Interviewer: The target is a UbiC transcription regulator-associated domain-containing protein from Streptomyces.

Target sequence: MTVPQASGTWSSRLLEFTTIPAGARVGRKLRLSPAAEIVYVARLRLVDGAPTAIEHLHIRADLVPTLSAQGLEAGDLYEHLREQHGVHVQSAVQAIEPTVVTRAEAELLDVPELSPALLFERLTSDTTGQPVEYIASSTRGDIQSAP

Starting minibinder: DDARDRIAAIIEQVLRELREMFDLEVDFRDEDDDGTFFATIDGVPVEFEIRMVDFGGKVIVTIDEPPGDLVIRVEFVYPDDGRPVTVNITFSRR

In silico complex, binder last:
């Protein structure tokens, strides 16, 4: 398994920022009705300037009434949530599975079509156990055979 | 050692996520002494325990005596039907 370099300098580029209905799938993840609104964020993560991952963030809109694209461009999402919105996360569960990139992902990650990738899914919960954010990410790299 | 490199990469990813989520100062060291992974979290040294269970179907990584209120658990699942390994991660600050 090839995971992004841990020792590099990380940065992000915002691709999309919008408020949309959660829909059935994200609604189930966040324990929301499909009609409830979430803030959807797509961003490209880079290590030493190299495209490494595409992240799709889904944040309960009612928790972040003042979240802006400017704030996300400036830095650390979780710091912004704490300082600007009073949102404190306590726990996360995450799953990592192998996948292949789509054509759109390949272009963004500067890799060939159907290159191996890792699907990261993370659900974060606040100090009361309520879901706050669901992230799905496609990260360049692959998983090798077991030891 | 590809397996060791895979475990180290996942540990470092988890530590990076903890830094962001909980505003912690984290430094990871991959020491080869007896296969132990080592880190410093807010100046406190921590050691990762690695266990192989279920006849090698799972590898479990936890923190031995975690500092403060942190809990980290990483589970590598090796399916016996030819599918690739999957990773399940749980972390929290109590």
């Amino acid at each position: 398994m090839t995971v992004p370099q841990a020792s590099g300098t990380w940065s992000s580029r915002l691709l999309e920022f919008t408020t949309i209905p959660a829909g059935a799938r994200v609604g189930r993840k966040l324990r929301l009705s499909p009609a409830a609104e979430i803030v959807y964020v797509a961003r490209l993560r880079l290590v030493d300037g190299a495209p490494t991952a595409i992240e799709h963030l889904h944040i309960r809109a009612d928790l972040v009434p003042t979240l802006s694209a400017q704030g996300l461009e400036a830095g650390d999402l979780y710091e912004h949530l704490r300082e600007q919105h009073g949102v404190h996360v306590q726990s996360a569960v995450q799953a990592i599975e192998p996948t292949v990139v789509t054509r759109a992902e390949a272009e963004l990650l500067d890799v060939p079509e159907l290159s191996p990738a890792l699907l990261f899914e993370r659900l974060t919960s606040d100090t009361t156990g309520q879901p706050v954010e669901y992230i799905a990410s496609s990260t360049r790299g692959d998983i090798q055979s077991a030891p | 050692d590809d397996a060791r490199d895979r475990i180290a990469a996942i540990i470092e990813q988890v530590l990076r996520e903890l830094r962001e989520m909980f505003d912690l100062e984290v430094d990871f060291r991959d020491e080869d002494d007896d296969g132990t992974f080592f880190a410093t979290i807010d100046g406190v040294p921590v050691e990762f325990e690695i266990r192989m269970v279920d006849f090698g179907g799972k590898v479990i990584v936890t923190i031995d005596e975690p500092p403060g209120d942190l809990v980290i658990r990483v589970e590598f699942v090796y399916p016996d039907d030819g599918r690739p390994v999957t990773v399940n991660i749980t972390f929290s600050r109590r």

All structures and binding effects discussed here are computed, not measured.

What happens with R6→L, V87→K and F91→T in the binder?

Designer: The modelled interaction gets much weaker, with no reliable placement of the binder. Originally, R6 in helix 1 hydrogen-bonds to the backbone of target Q144 and S145, while V87 and F91 in strand 6 pair with target I96 and A92. Leucine cannot make arginine's bonds, and lysine may suit the nonpolar I96 poorly, but their effects cannot be separated. The starting design remains the template, the best so far.

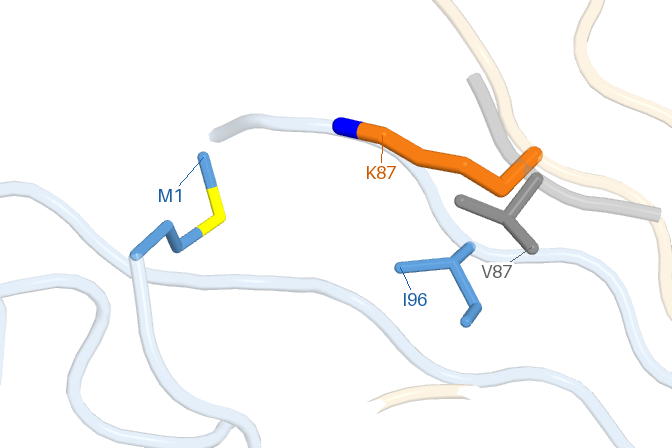
Binder V87→K is shown with target M1 and I96, with the old side chain gray, the new one orange and target residues blue. In every panel, a dashed line is a polar contact in that particular model; a bond that most other predictions lack is treated as absent in the text.

Interviewer: What about E20→S, D23→R and P84→L?

Designer: This variant underperforms badly in silico. In the template, helix residue E20 and loop residue D23 graze target R82, and loop residue P84 rests on target P98. Removing two acids and adding a positive charge near an arginine could be unfavorable, though no dependable arrangement emerges to confirm it.

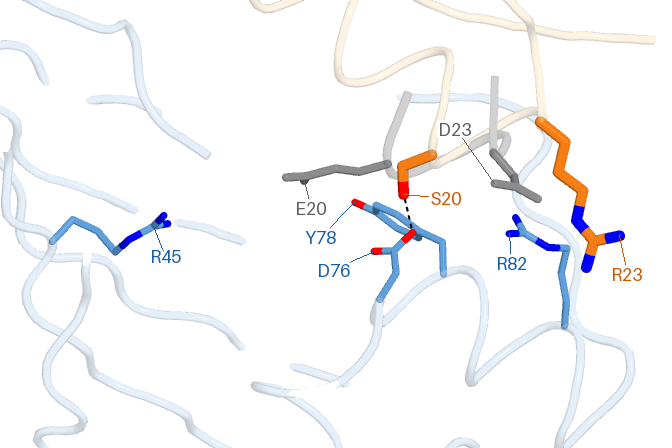
Binder E20→S and D23→R appear with target R45, D76, Y78 and R82.

Interviewer: And E20→Q, P84→T and V87→A?

Designer: Together they are predicted to be deleterious. Binder Q20 meets target D76, and its backbone bonds to target R82, while binder T84 and A87 keep the old contacts. Binder M21 loses target T124, but the contacts offer no clear explanation.

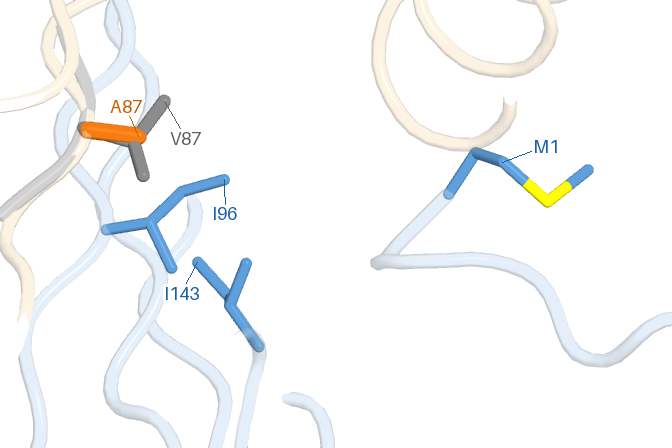
Binder V87→A is shown with target M1, I96 and I143.

Interviewer: How do R16→I, Y78→F and N88→E fare?

Designer: The modelled interaction gets weaker. On the binder's helix, I16 settles against target A6, which arginine only brushed. In binder strand 5, F78 lacks tyrosine's hydroxyl and loses its contact with target A146, a possible cost. Binder position 88 stays peripheral.

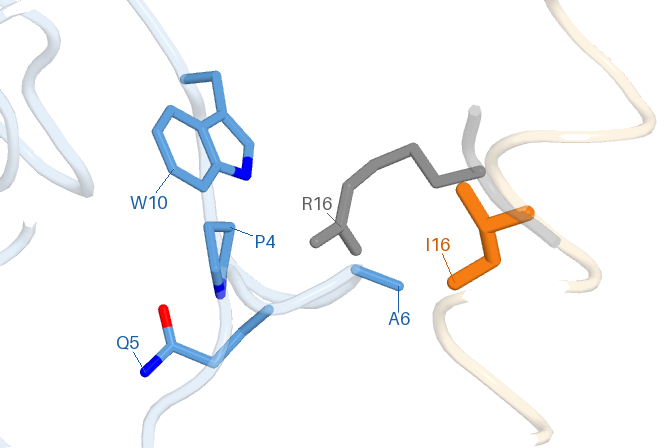
Binder R16→I appears with target P4, Q5, A6 and W10.

Interviewer: What follows from R6→E, E20→N and R93→E?

Designer: The set is predicted to be strongly deleterious, leaving the binder's position uncertain. Glutamate cannot donate the hydrogen bonds that binder R6 gives the target backbone. Binder R93 pairs with target Q90 through its own backbone, so that charge reversal is harder to interpret.

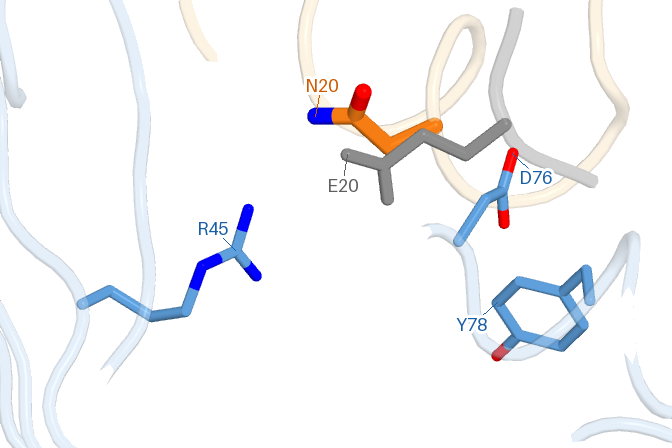
Binder E20→N, overlaid on the template's pose, appears with target R45, D76 and Y78.

Interviewer: What about R16→H, E17→Q and I89→V?

Designer: The modelled interaction gets much stronger, and this becomes the template. Where binder R16 only skimmed the surface, H16 lies against target A6 and W10 and hydrogen-bonds to W10, plausibly because a compact polar ring fits there. Binder Q17 keeps the bond to target Q94 and trades a salt bridge with target R122 for a hydrogen bond and packing. Binder V89 retains strand pairing with target Q94, and binder I10 gains target I96 and I143. No single substitution can take the credit.

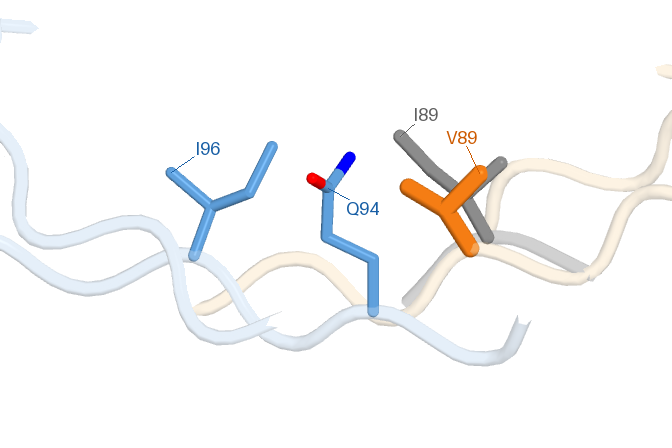
Binder I89→V is shown with target Q94 and I96.

Interviewer: And I10→T, E12→R and F22→L?

Designer: These helix substitutions underperform the new template by a wide margin in silico. Binder T10 loses target I96 and I143, binder R12 loses target Q5 and A6, and binder L22 keeps target V89 but not Q90. Threonine may be too small and polar for those two isoleucines. The bond from binder H16 to target W10 also disappears.

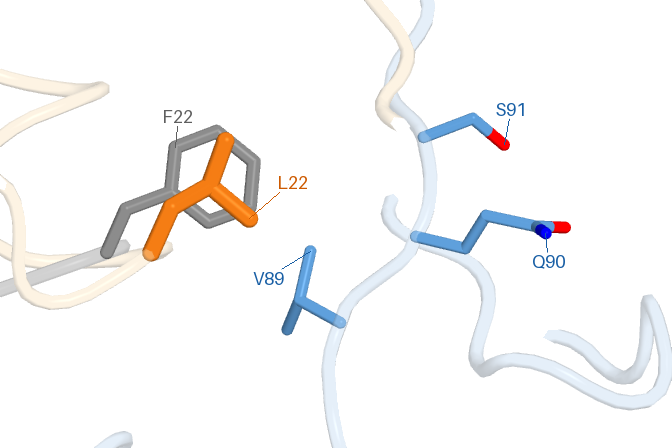
Binder F22→L appears with target V89, Q90 and S91.

Interviewer: What do R73→S, T90→I and R94→N do?

Designer: They are predicted to be neutral, so the template stays. Binder position 73 remains off the interface, and position 90 still only grazes target A92 and V93. The binder's terminal N94 adds a hydrogen bond to target Q90, without evident net benefit.

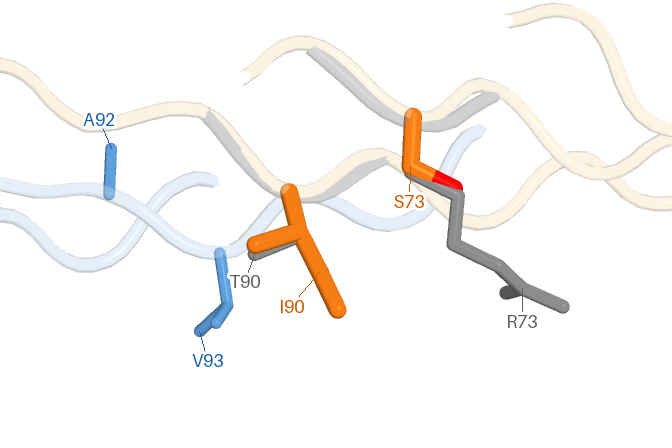
Binder T90→I and R73→S are shown with target A92 and V93.

Interviewer: How about E12→Y, Q13→M and V85→I?

Designer: The variant underperforms in silico. Binder Y12 loses target Q5 and A6. Binder M13 still touches target V3 and F120 but cannot reproduce glutamine's hydrogen bond to the backbone of target P4. Binder I85 preserves the loop's contacts, while binder Q17 loses target R122, so the cost may lie along the helix.

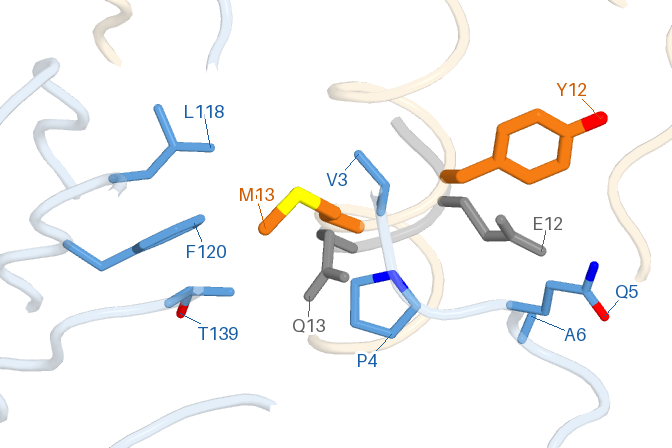
Binder Q13→M and E12→Y appear with target residues including V3, P4, Q5, A6 and F120.

Interviewer: What happens with A9→I, E12→V and Q17→I?

Designer: The modelled interaction gets far weaker. The binder shifts: its I9 meets target L118 and G141 instead of V3, and its V12 adds target V3. Binder I17 still leans on target R122 but cannot hydrogen-bond to it or to target Q94, suggesting that extra nonpolar contact does not replace those bonds.

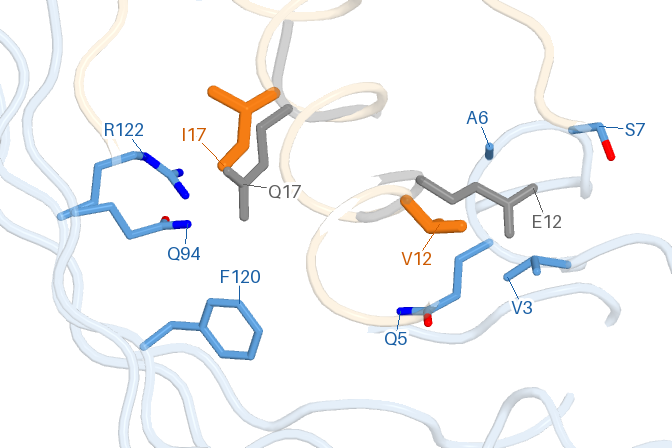
Binder E12→V and Q17→I appear with target residues including V3, Q5, A6, Q94 and R122.

Interviewer: And E12→Y, F22→H and V85→E?

Designer: The prediction is strongly deleterious, with no trustworthy binding geometry. In the template, E12 touches target Q5 and A6, F22 covers target V89 and Q90, and V85 meets target I143 and Q144. Histidine and glutamate may be too polar for the valine and isoleucine they would face.

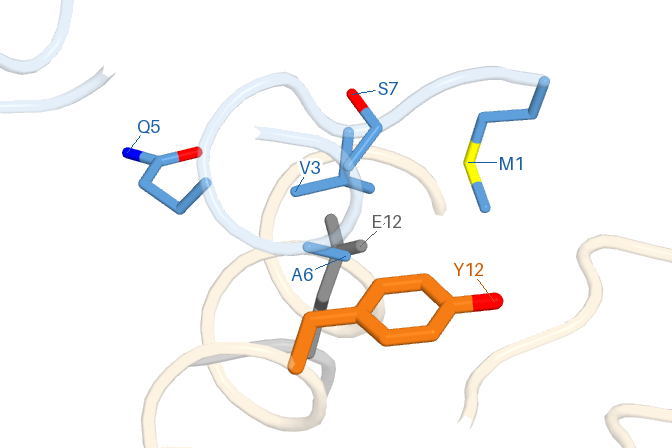
Binder E12→Y is shown with target M1, V3, Q5, A6 and S7.

Interviewer: How do H16→N, P84→E and F91→L fare?

Designer: They underperform heavily in silico. Binder N16 loses target A6 and W10, perhaps for want of histidine's ring. Binder E84 still contacts target P98, and binder L91 keeps backbone pairing with target A92 but no longer packs there. Binder Q13 and Q17 also lose hydrogen bonds.

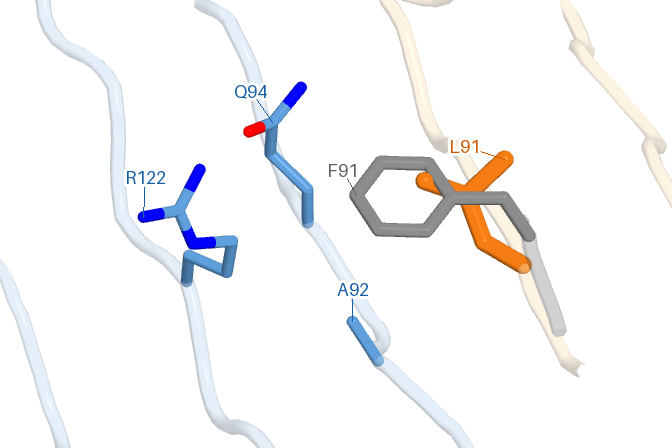
Binder F91→L appears with target A92, Q94 and R122.

Interviewer: What about A9→F, V87→A and F91→M?

Designer: The combination is predicted to be beneficial and becomes the template. Binder A9 touched target V3, whereas the larger F9 reaches target P4, L118 and G141, plausibly covering more nonpolar surface. Binder A87 and M91 maintain strand pairing, although packing against target A92 is lost, as is binder Q13's bond to target P4. Binder E20 gains target Y78, and binder V26 gains target A6. V87→A also occurs in an earlier, unfavorable variant, so its own contribution is unclear.

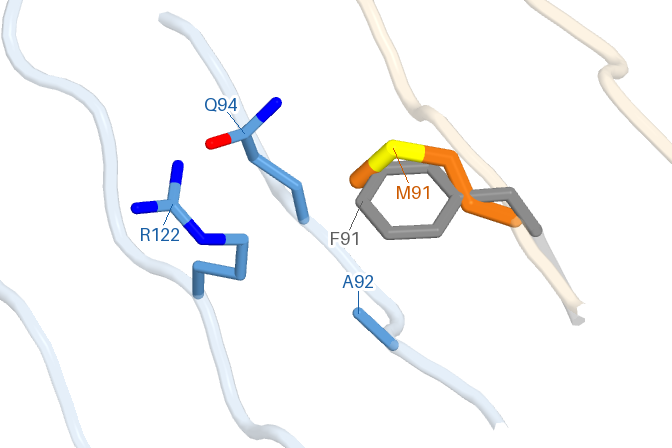
Binder F91→M is shown with target A92, Q94 and R122.

Interviewer: What do D5→R, R6→T and T86→S do?

Designer: The modelled interaction gets weaker. Binder R6 stretches along target D142 through S145, bonding to the backbone, while T6 reaches only target I143, probably because it is shorter. Binder R5 loses a faint contact with target M1, and binder S86 stays against target E97.

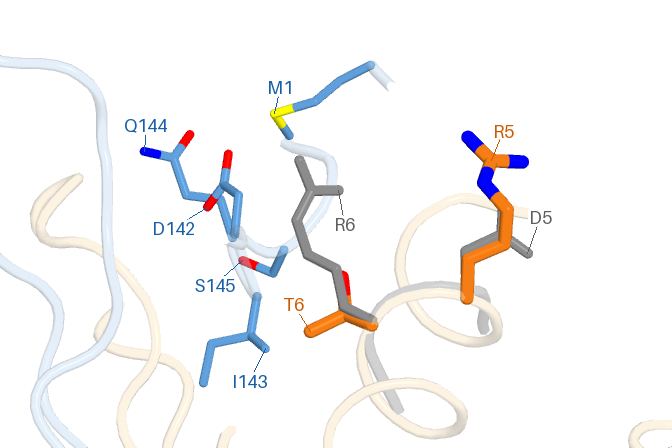
Binder R6→T and D5→R appear with target M1, D142, I143, Q144 and S145.

Interviewer: And Q17→A, E20→M and S92→D?

Designer: In silico, this variant greatly underperforms. Binder A17 loses the hydrogen bond to target Q94 and scarcely reaches target R122. Binder M20 touches target D76 and Y78 but gives up a salt bridge with target R45. Binder D92 still meets target S91. The lost polar interactions are a likely cause.

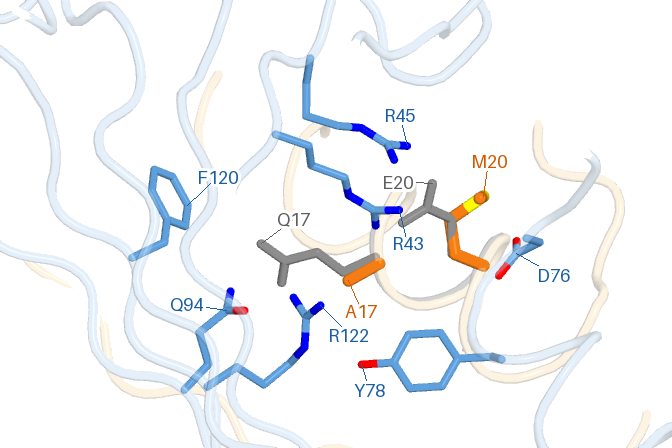
Binder E20→M and Q17→A appear with target residues including R45, D76, Y78, Q94 and R122.

Interviewer: Which design is best overall?

Designer: The one carrying A9→F, R16→H, E17→Q, V87→A, I89→V and F91→M. It far outperforms the start in silico, with a confidently predicted interface.

Its sequence is: DDARDRIAFIIEQVLHQLREMFDLEVDFRDEDDDGTFFATIDGVPVEFEIRMVDFGGKVIVTIDEPPGDLVIRVEFVYPDDGRPVTANVTMSRR

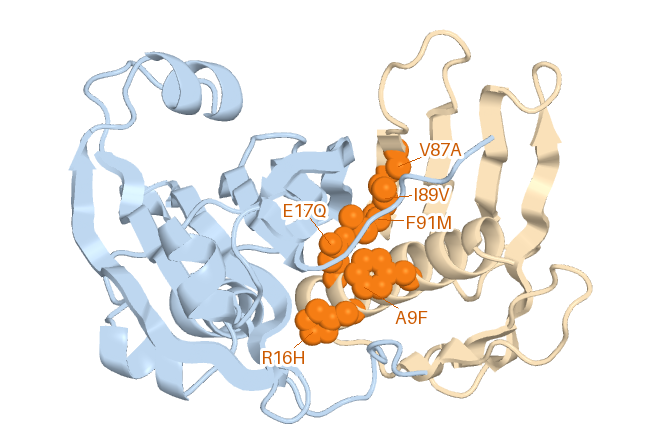
The final complex shows the target in pale blue and the binder in pale orange, with side chains that differ from the start as orange spheres.

Interviewer: What does this target want from a binder?

Designer: The predictions favor a paired strand alongside a closely fitting helix. Binder positions 87, 89, 91 and 93 make backbone bonds to target I96, Q94, A92 and Q90, with alanine, valine and methionine accommodated at the first three.

On the binder's helix, they favor nonpolar F9 against target P4 and L118, I10 against target I96 and I143, and M21 and F22 around target V89. The binder's polar side chains need matching partners: R6 for the backbone of target D142 and Q144, H16 for target W10, Q17 for target Q94 and E20 for target R45.

They disfavor variants that replace binder R6, E12 or E20, remove hydrogen bonding at position 17, or put polar residues at 10, 22, 85 or 87. Because the substitutions come in groups, each preference remains an inference.